# Nanobody substitutions at the surface of a MoaD/ThiS family protein

Target, a MoaD/ThiS family protein from Myxococcia: MKIKVRLFGAFRNYGNGSLLEVELDPGATVAALREALRVHVKEPRLLSDSAFADETAVLIDAQVLRDGTTVAVLPPVCGG

Starting nanobody (VHH): EVQLVESGGGLVQAGGSLRLSCVASGITVSESELAWYRQPPGNERDWVATIVFALIRYADSVKGRFTVSRDNAKNTLYLQMNSLEPEDTATYYCWDDEYDIWGQGTLVTVSS

Predicted structure:
Amino acid sequence: MKIKVRLFGAFRNYGNGSLLEVELDPGATVAALREALRVHVKEPRLLSDSAFADETAVLIDAQVLRDGTTVAVLPPVCGG
Amino acid sequence: EVQLVESGGGLVQAGGSLRLSCVASGITVSESELAWYRQPPGNERDWVATIVFALIRYADSVKGRFTVSRDNAKNTLYLQMNSLEPEDTATYYCWDDEYDIWGQGTLVTVSS
């Protein structure tokens, strides 16, 4: 399944126009997405502390992702 | 071209409420990192709040009194300010992170 990731703050330059598409196994969680992003984001401490959200909620690592979901990733330092 | 236009500022008595608007063009507010800042007279611009998707953060000084929201149909960001104090007197700006664009500001004056 594919997850669209919008990159904000310090993460902005790791994507193509602040956007990444990440392939995950079906039933993968936010934790799996955070781990997969390590290939693209060369700031592991920043990534481990980052916030994940969709249009409706702030996401926790245990939440299961759905195919085609867009997820915002925000570093912990700038306002959130 | 990206543009942000603030409005809704004015004179209000302490304890009162005011809602500021920031109308955006050239960006989609539902998909953008947007923030409110304020500049008190003779002071530096201070961060107030940030919104990106469902994630909202507030400065400690305004937490519990100010609320950020969006109207996606109007492409507009709001700042609801309650329990206003004279220390909230400032020019309020909205800001877009991606393009580093500021609005012109809207002045809020809180009198005792």

The site combines strand residues of the target, including R6, A51, T70, A72 and L74, with loops around F8, D54–V58 and the C-terminal tail, and with R12 in a helix. In the starting design, the binder's CDR2 covers the target's F8, L74 and D54 loop, CDR1 reaches R6 and F8, and D97 in CDR3 forms a salt bridge with R12.

All structures and outcomes here are computed predictions, plausible but untested by experiment. Residues are numbered sequentially along each chain, without an antibody numbering scheme. Substitutions are always in the binder, and each mutant is made from and compared with the best design so far.

## 1. L55M/R57T

L55M/R57T is predicted to bind worse than the starting design. In CDR2, L55 lies against the target's A51, V58 and L74, while R57 only grazes A51. Methionine is more flexible than leucine and may fit this nonpolar patch less snugly, but the mutant has no reliable modelled placement to show it.

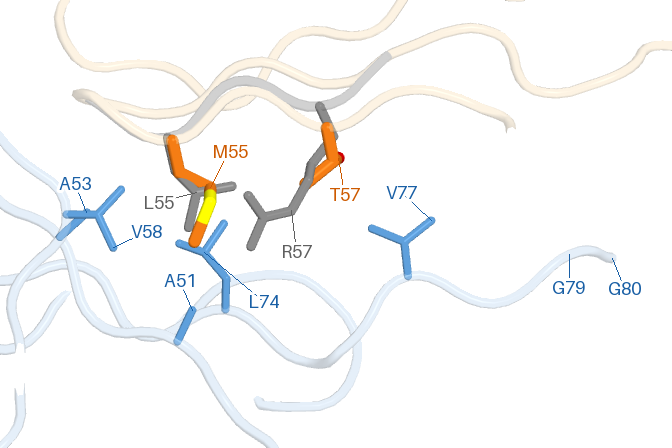
L55M/R57T near target A51, V58 and L74, with old side chains in gray, new ones in orange and target residues in blue. In every panel, a dashed line is a polar contact in that particular model; the description keeps to bonds found in a majority of the models.

## 2. L55A/R57T

Predicted affinity is lower for L55A/R57T. Alanine removes most of the side chain that covers the target's A51, V58 and L74, and the binding mode becomes uncertain. Because R57T also appears in the previous mutant, it could contribute to both losses.

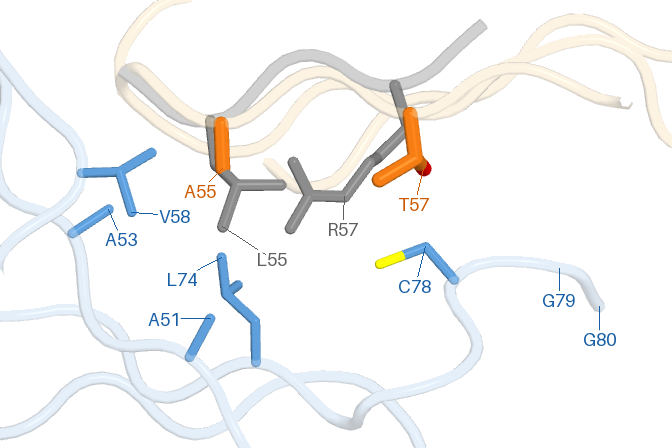
L55A/R57T beside target A51, V58 and L74.

## 3. F53L/L55I

F53L/L55I ranks worse. The ring of CDR2 residue F53 spans the target's R6, A53–E55, T70 and A72, a broad surface for a leucine to cover. Isoleucine at 55 keeps the hydrophobicity but branches closer to the backbone. Shape may therefore matter, although the mutant's contacts cannot be assigned with confidence.

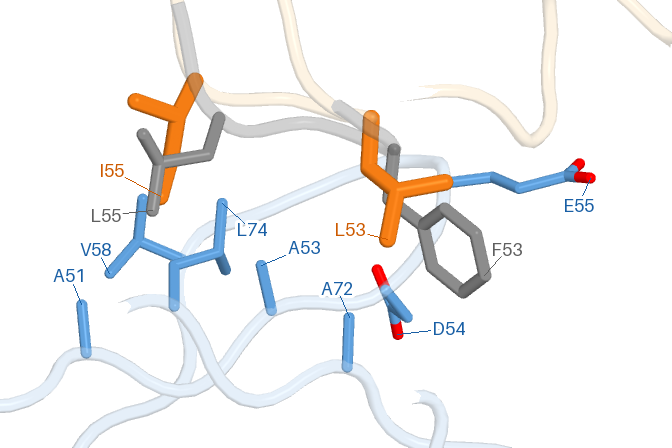
F53L/L55I with target A51, A53–E55, V58, A72 and L74.

## 4. E33L/E98S

E33L/E98S is predicted to bind far better and becomes the best design so far. In CDR1, E33 places a carboxylate against the target's F8, whereas leucine touches both F8 and L74, a likely better match for these nonpolar side chains. Position 98 in CDR3 stays peripheral, brushing the target's R6 and R12 before and F8 and R12 after.

Elsewhere, binder R57 gains a hydrogen bond to the backbone of target P75, and binder D97 gains contact with F8 and a hydrogen bond to the G9 backbone. The benefit cannot be divided between the two substitutions.

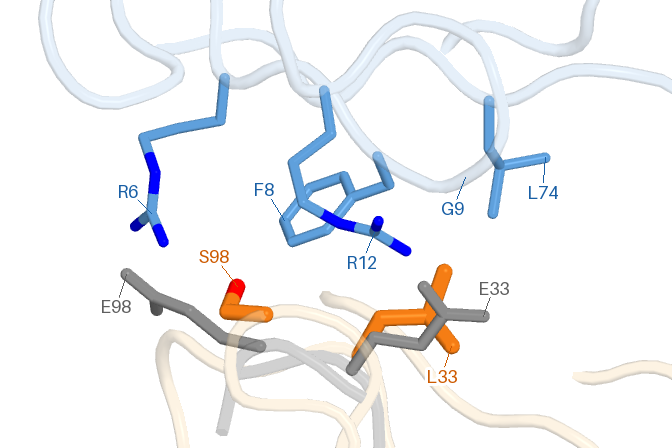
E33L/E98S near target R6, F8, G9, R12 and L74.

## 5. F53Y/D97N

F53Y/D97N is expected to reduce affinity sharply. Binder D97 touches the target's F8, hydrogen-bonds to G9 and R12, and pairs with the charge of R12. Neutral asparagine cannot form that salt bridge, while tyrosine adds a hydroxyl to the ring lying near target T70 and A72. Either could explain why no dependable complex emerges.

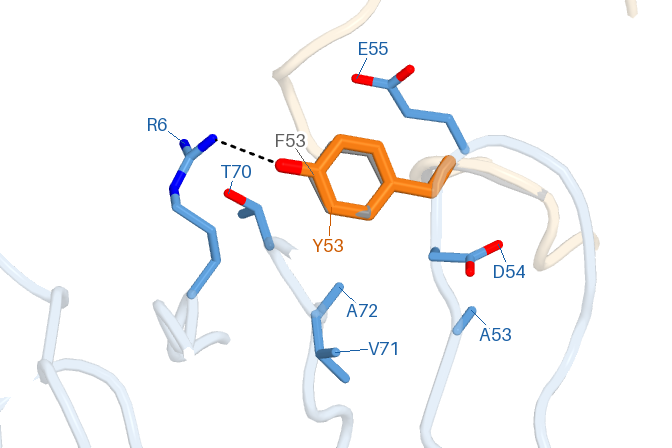
F53Y among target R6, A53–E55, T70 and A72.

## 6. A54H/R57L

The A54H/R57L mutant ranks far worse. In CDR2, A54 makes a main-chain hydrogen bond with the target's D54 and sits against T56 and A57, where histidine may be too bulky. Leucine at 57 cannot donate the arginine's hydrogen bond to the target's P75 backbone. The new arrangement is unresolved.

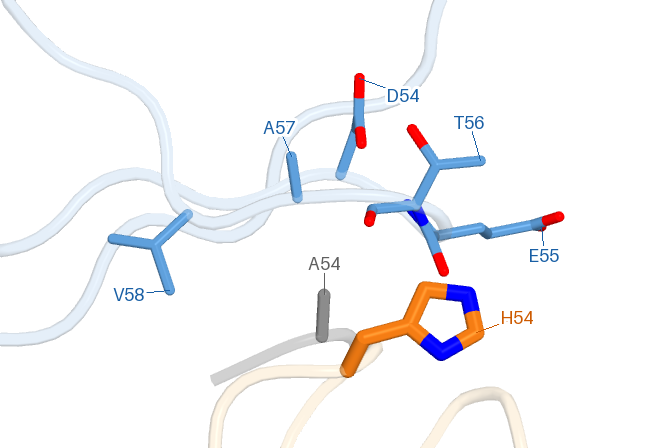
A54H beside target D54–V58, with the mutant overlaid on the earlier design's pose.

## 7. L33Y/V52W

With L33Y/V52W, predicted affinity is much lower. Binder L33 and CDR2 residue V52 both rest on the target's F8 and L74. Two large aromatic rings probably overfill this shared space, although the model gives no trustworthy view of the bound mutant.

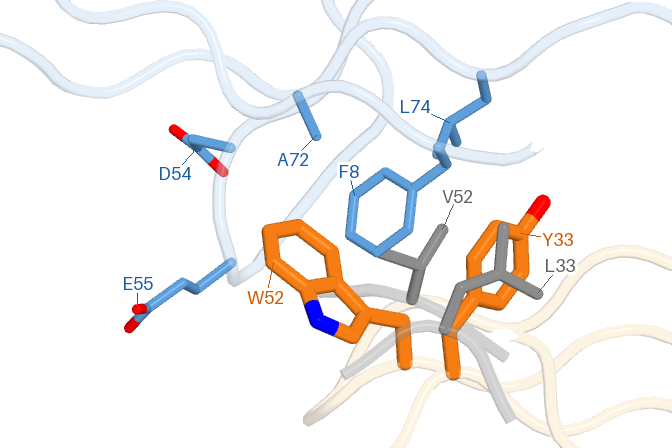
L33Y/V52W near target F8, A72 and L74.

## 8. L33E/L55Y

L33E/L55Y is predicted to bind far worse. It returns a charge to the position facing the target's F8 and L74, and replaces the leucine against V58 and L74 with a larger, partly polar ring. The docking is uncertain, but the loss is consistent with this surface preferring aliphatic partners.

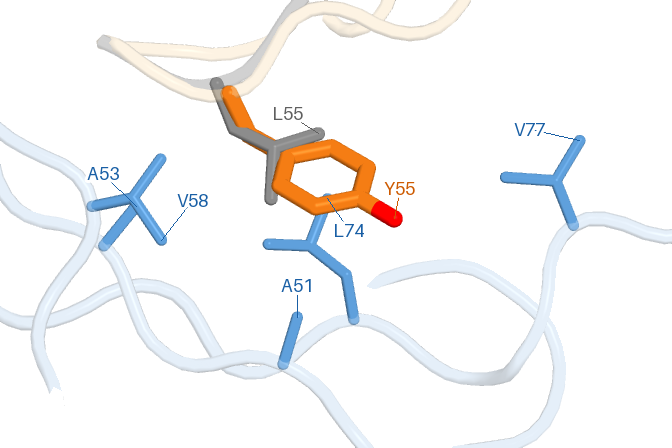
L55Y next to target A51, V58 and L74.

## 9. L33M/A54M

A large drop in predicted affinity follows L33M/A54M. Methionine is a mild replacement for the leucine on target F8 and L74, but a substantial enlargement of the alanine beside target T56 and A57. Crowding at 54 is thus a reasonable suspect, though there is no well-defined complex in which to check it.

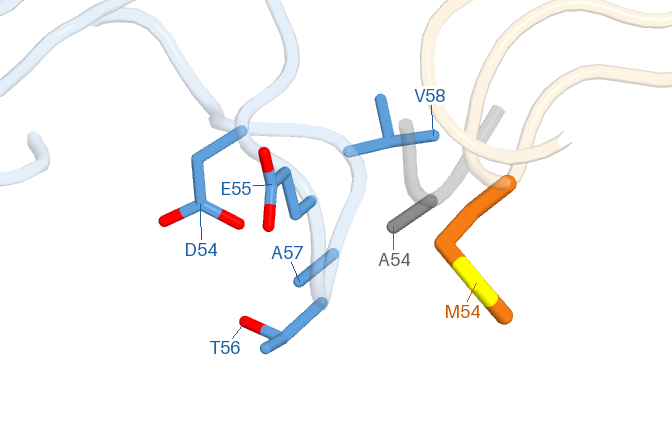
A54M alongside target D54–V58.

## 10. L55A/S98A

L55A/S98A ranks far worse, and its position on the target is unclear. Binder S98 has only marginal contact with the target's F8 and R12, whereas L55 covers V58 and L74. The loss of leucine's nonpolar surface is the likelier cause, in keeping with the earlier L55A mutant.

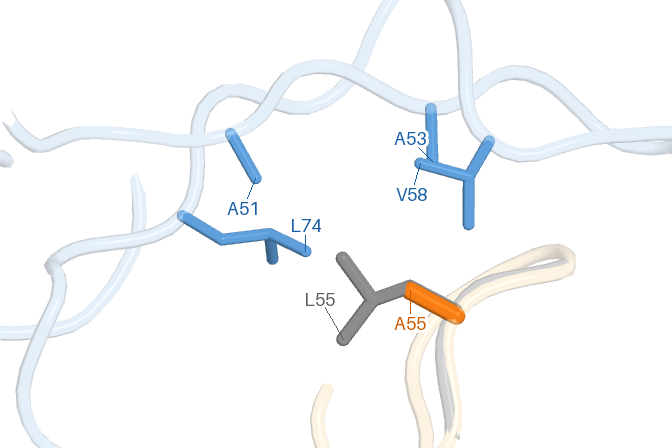
L55A facing target A51, V58 and L74.

## 11. L55Q/D97S

L55Q/D97S is expected to reduce affinity greatly. Glutamine brings a polar amide to the target's hydrophobic V58 and L74, and serine lacks the charge that pairs D97 with target R12. Both interactions are plausibly weakened, and the model settles on no convincing binding mode.

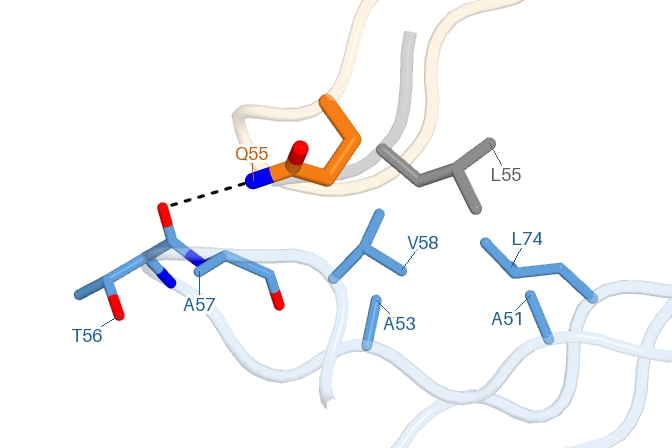
L55Q near target A51, V58 and L74.

## 12. F53R/L55Y

Predicted affinity falls steeply with F53R/L55Y. Binder F53 adjoins the target's acidic D54 and E55, which might attract arginine, but it also covers T70 and A72, where a flexible, charged chain is probably a poor substitute for a ring. Tyrosine again replaces the leucine on target V58 and L74. Neither new residue can be located reliably.

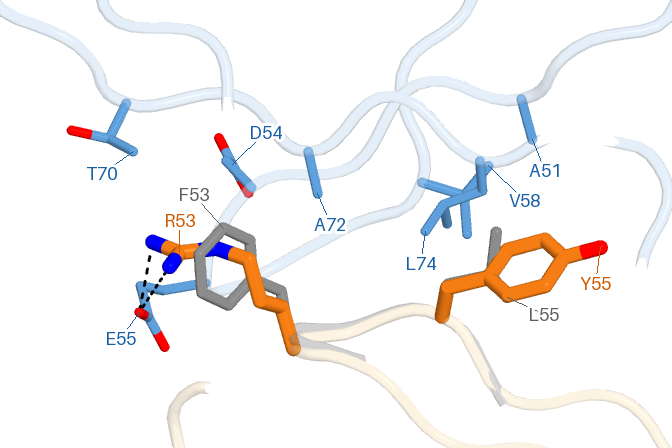
F53R/L55Y with target D54, E55, V58, T70, A72 and L74.

## 13. E31W/V52A

E31W/V52A is predicted to bind better and is carried forward. In CDR1, tryptophan keeps the hydrogen bond that the backbone of E31 makes to the target's R6, and adds contact with R6, L19 and T70. Alanine at 52 gives up target F8 but retains L74, while binder F53 regains contact with R6. The gain could come from the indole's added surface, from extra room beside F53, or from both.

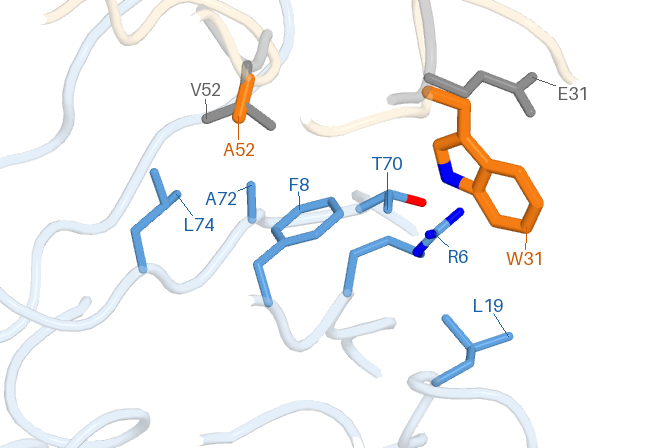
E31W/V52A near target R6, F8, L19, T70 and L74.

## 14. A52F/A54K

The A52F/A54K mutant is predicted to bind far worse. It enlarges both alanines that flank binder F53, one facing the target's L74 and the other bonded through its backbone to target D54. No credible complex results. As with the earlier enlargements at these positions, the loop may simply lack room.

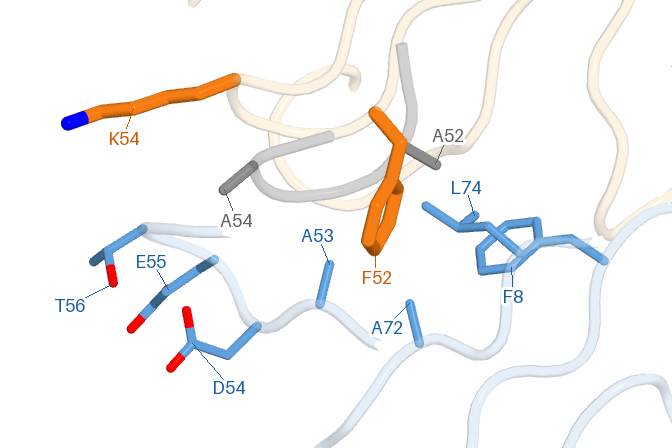
A52F/A54K beside target F8, D54–T56 and L74.

## 15. F53L/L55F

F53L/L55F ranks far worse. Leucine at 53 keeps the target's D54 and E55 but loses R6, A53, T70 and A72. Phenylalanine at 55 extends from target V58 to A51 and L74. Meanwhile, binder L33 loses L74 and R57 loses its bond to P75.

New contacts, from binder W31 to target E55 and from the S98 backbone to target R12, evidently do not compensate. The pattern suggests that the ring is more useful at 53 than at 55.

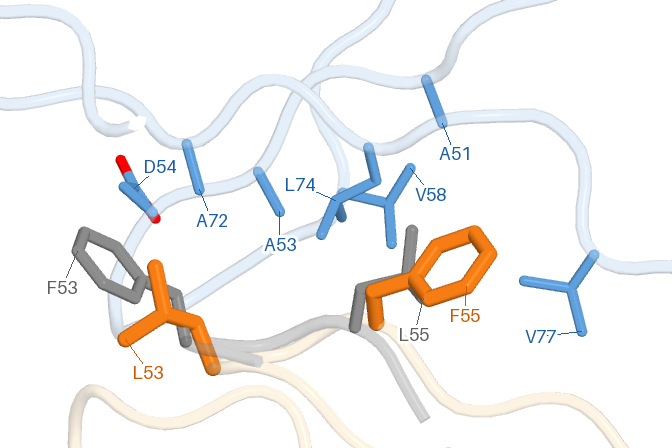
F53L/L55F with target A51, A53, D54, V58, A72 and L74.

## 16. F53I/R57N

For F53I/R57N, predicted affinity is far lower. Isoleucine lacks the flat face that F53 spreads across the target's R6, A53–E55, T70 and A72, and asparagine may be too short to reach the target's P75 backbone as R57 does. Both explanations remain tentative because the bound geometry is poorly defined.

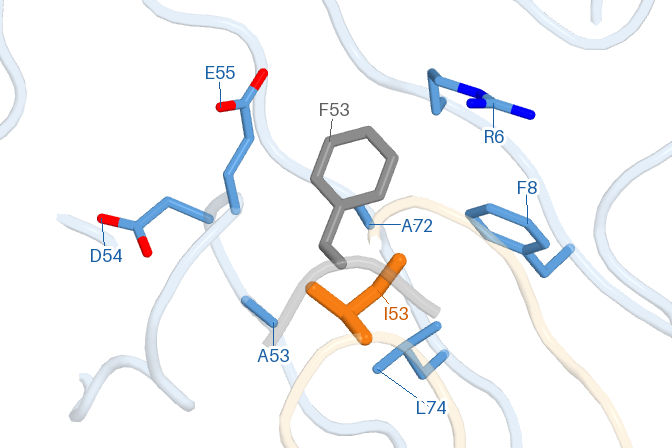
F53I among target R6, F8, A53–E55 and A72.

## 17. S30R/W31L

S30R/W31L is expected to enhance affinity and becomes the best design so far. In CDR1, S30 has no steady target contact, whereas arginine lies along the target's E55 and forms a salt bridge with it. Leucine at 31 gives up target L19 and T70 but preserves both the backbone hydrogen bond and the side-chain contact with R6. The new charge pair is a likely contributor, and the large indole appears dispensable in this combination.

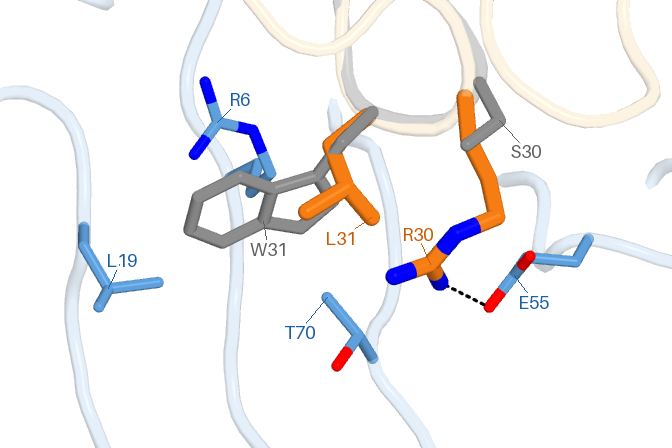
S30R/W31L near target R6, L19, E55 and T70.

## 18. R30S/L33Y

R30S/L33Y is predicted to bind far worse. Serine loses the salt bridge and only skims the target's E55, and binder L31 loses its side-chain contact with R6. Tyrosine at 33 touches the same target residues as leucine, F8, L74 and C78, so its contacts reveal no defect. The result supports a role for R30 without excluding a cost from tyrosine.

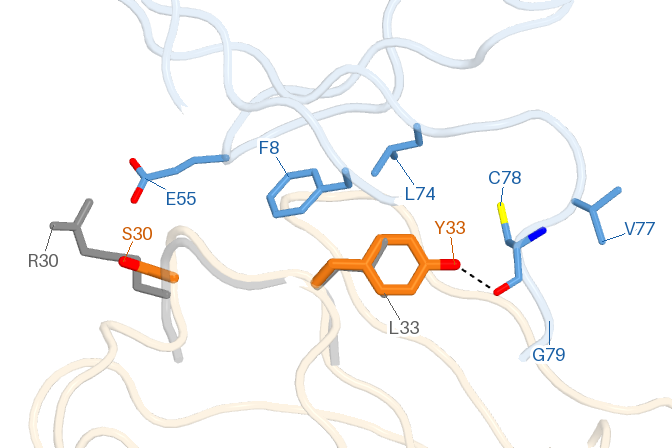
R30S/L33Y with target F8, E55, L74 and C78.

## 19. L31M/A54P

L31M/A54P ranks far worse, with no secure placement on the target. Methionine could in principle keep the backbone bond that L31 makes to target R6. Proline, however, has no amide hydrogen and restricts the main chain, so it may disrupt the pairing of binder position 54 with target D54.

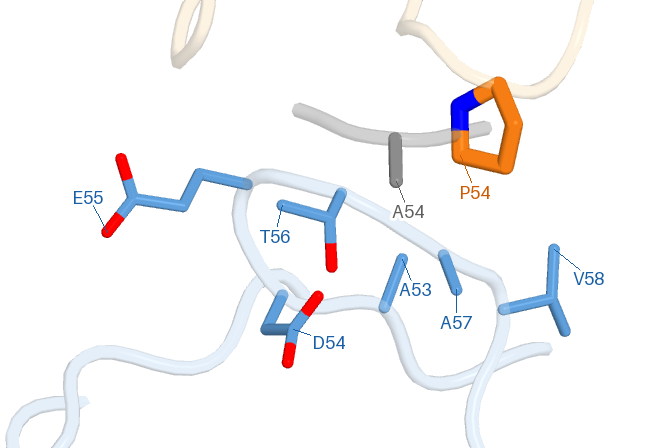
A54P beside target A53–V58.

## The final design

The best design overall is mutant 17, which differs from the start by S30R/E31L/E33L/V52A/E98S. It ranks far better than the starting nanobody, and its interface is predicted with moderate confidence. In this model, binder R57 hydrogen-bonds to the backbone of target P76, and framework residue W47 touches target G79.

Final sequence: EVQLVESGGGLVQAGGSLRLSCVASGITVRLSLLAWYRQPPGNERDWVATIAFALIRYADSVKGRFTVSRDNAKNTLYLQMNSLEPEDTATYYCWDDSYDIWGQGTLVTVSS

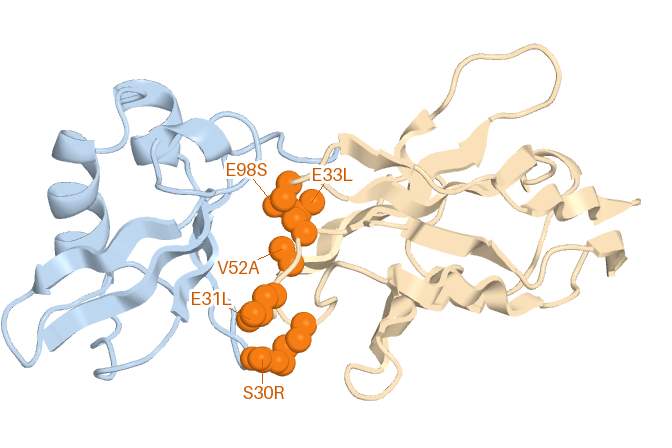
The final complex, with the target in pale blue, the binder in pale orange and side chains that differ from the start as orange spheres.

## What the target wants from a binder

Because the substitutions come in pairs, preferences at single positions are inferences. The predictions favor a nonpolar center, with leucine at binder position 33 over the target's F8 and L74, phenylalanine at 53 across the surface around T70 and A72, and leucine at 55 against V58. They favor small residues on either side of the phenylalanine: alanine or valine at 52, and alanine at 54, whose backbone pairs with target D54.

Around this center, the predictions favor complementary polar groups. Binder D97 pairs with target R12, R30 pairs with target E55, and R57 reaches the backbone of the target's tail. Position 31 bonds to target R6 through its main chain and accepts quite different side chains, with leucine in the best design. Serine suffices at the peripheral position 98.

The changes to avoid, on these predictions, are bulk at 52 or 54, proline at 54, a charge or an aromatic ring at 33, and removal of the charge at 30 or 97. Every mutant that replaces F53, L55 or R57 also ranks worse, even when the replacement is chemically similar.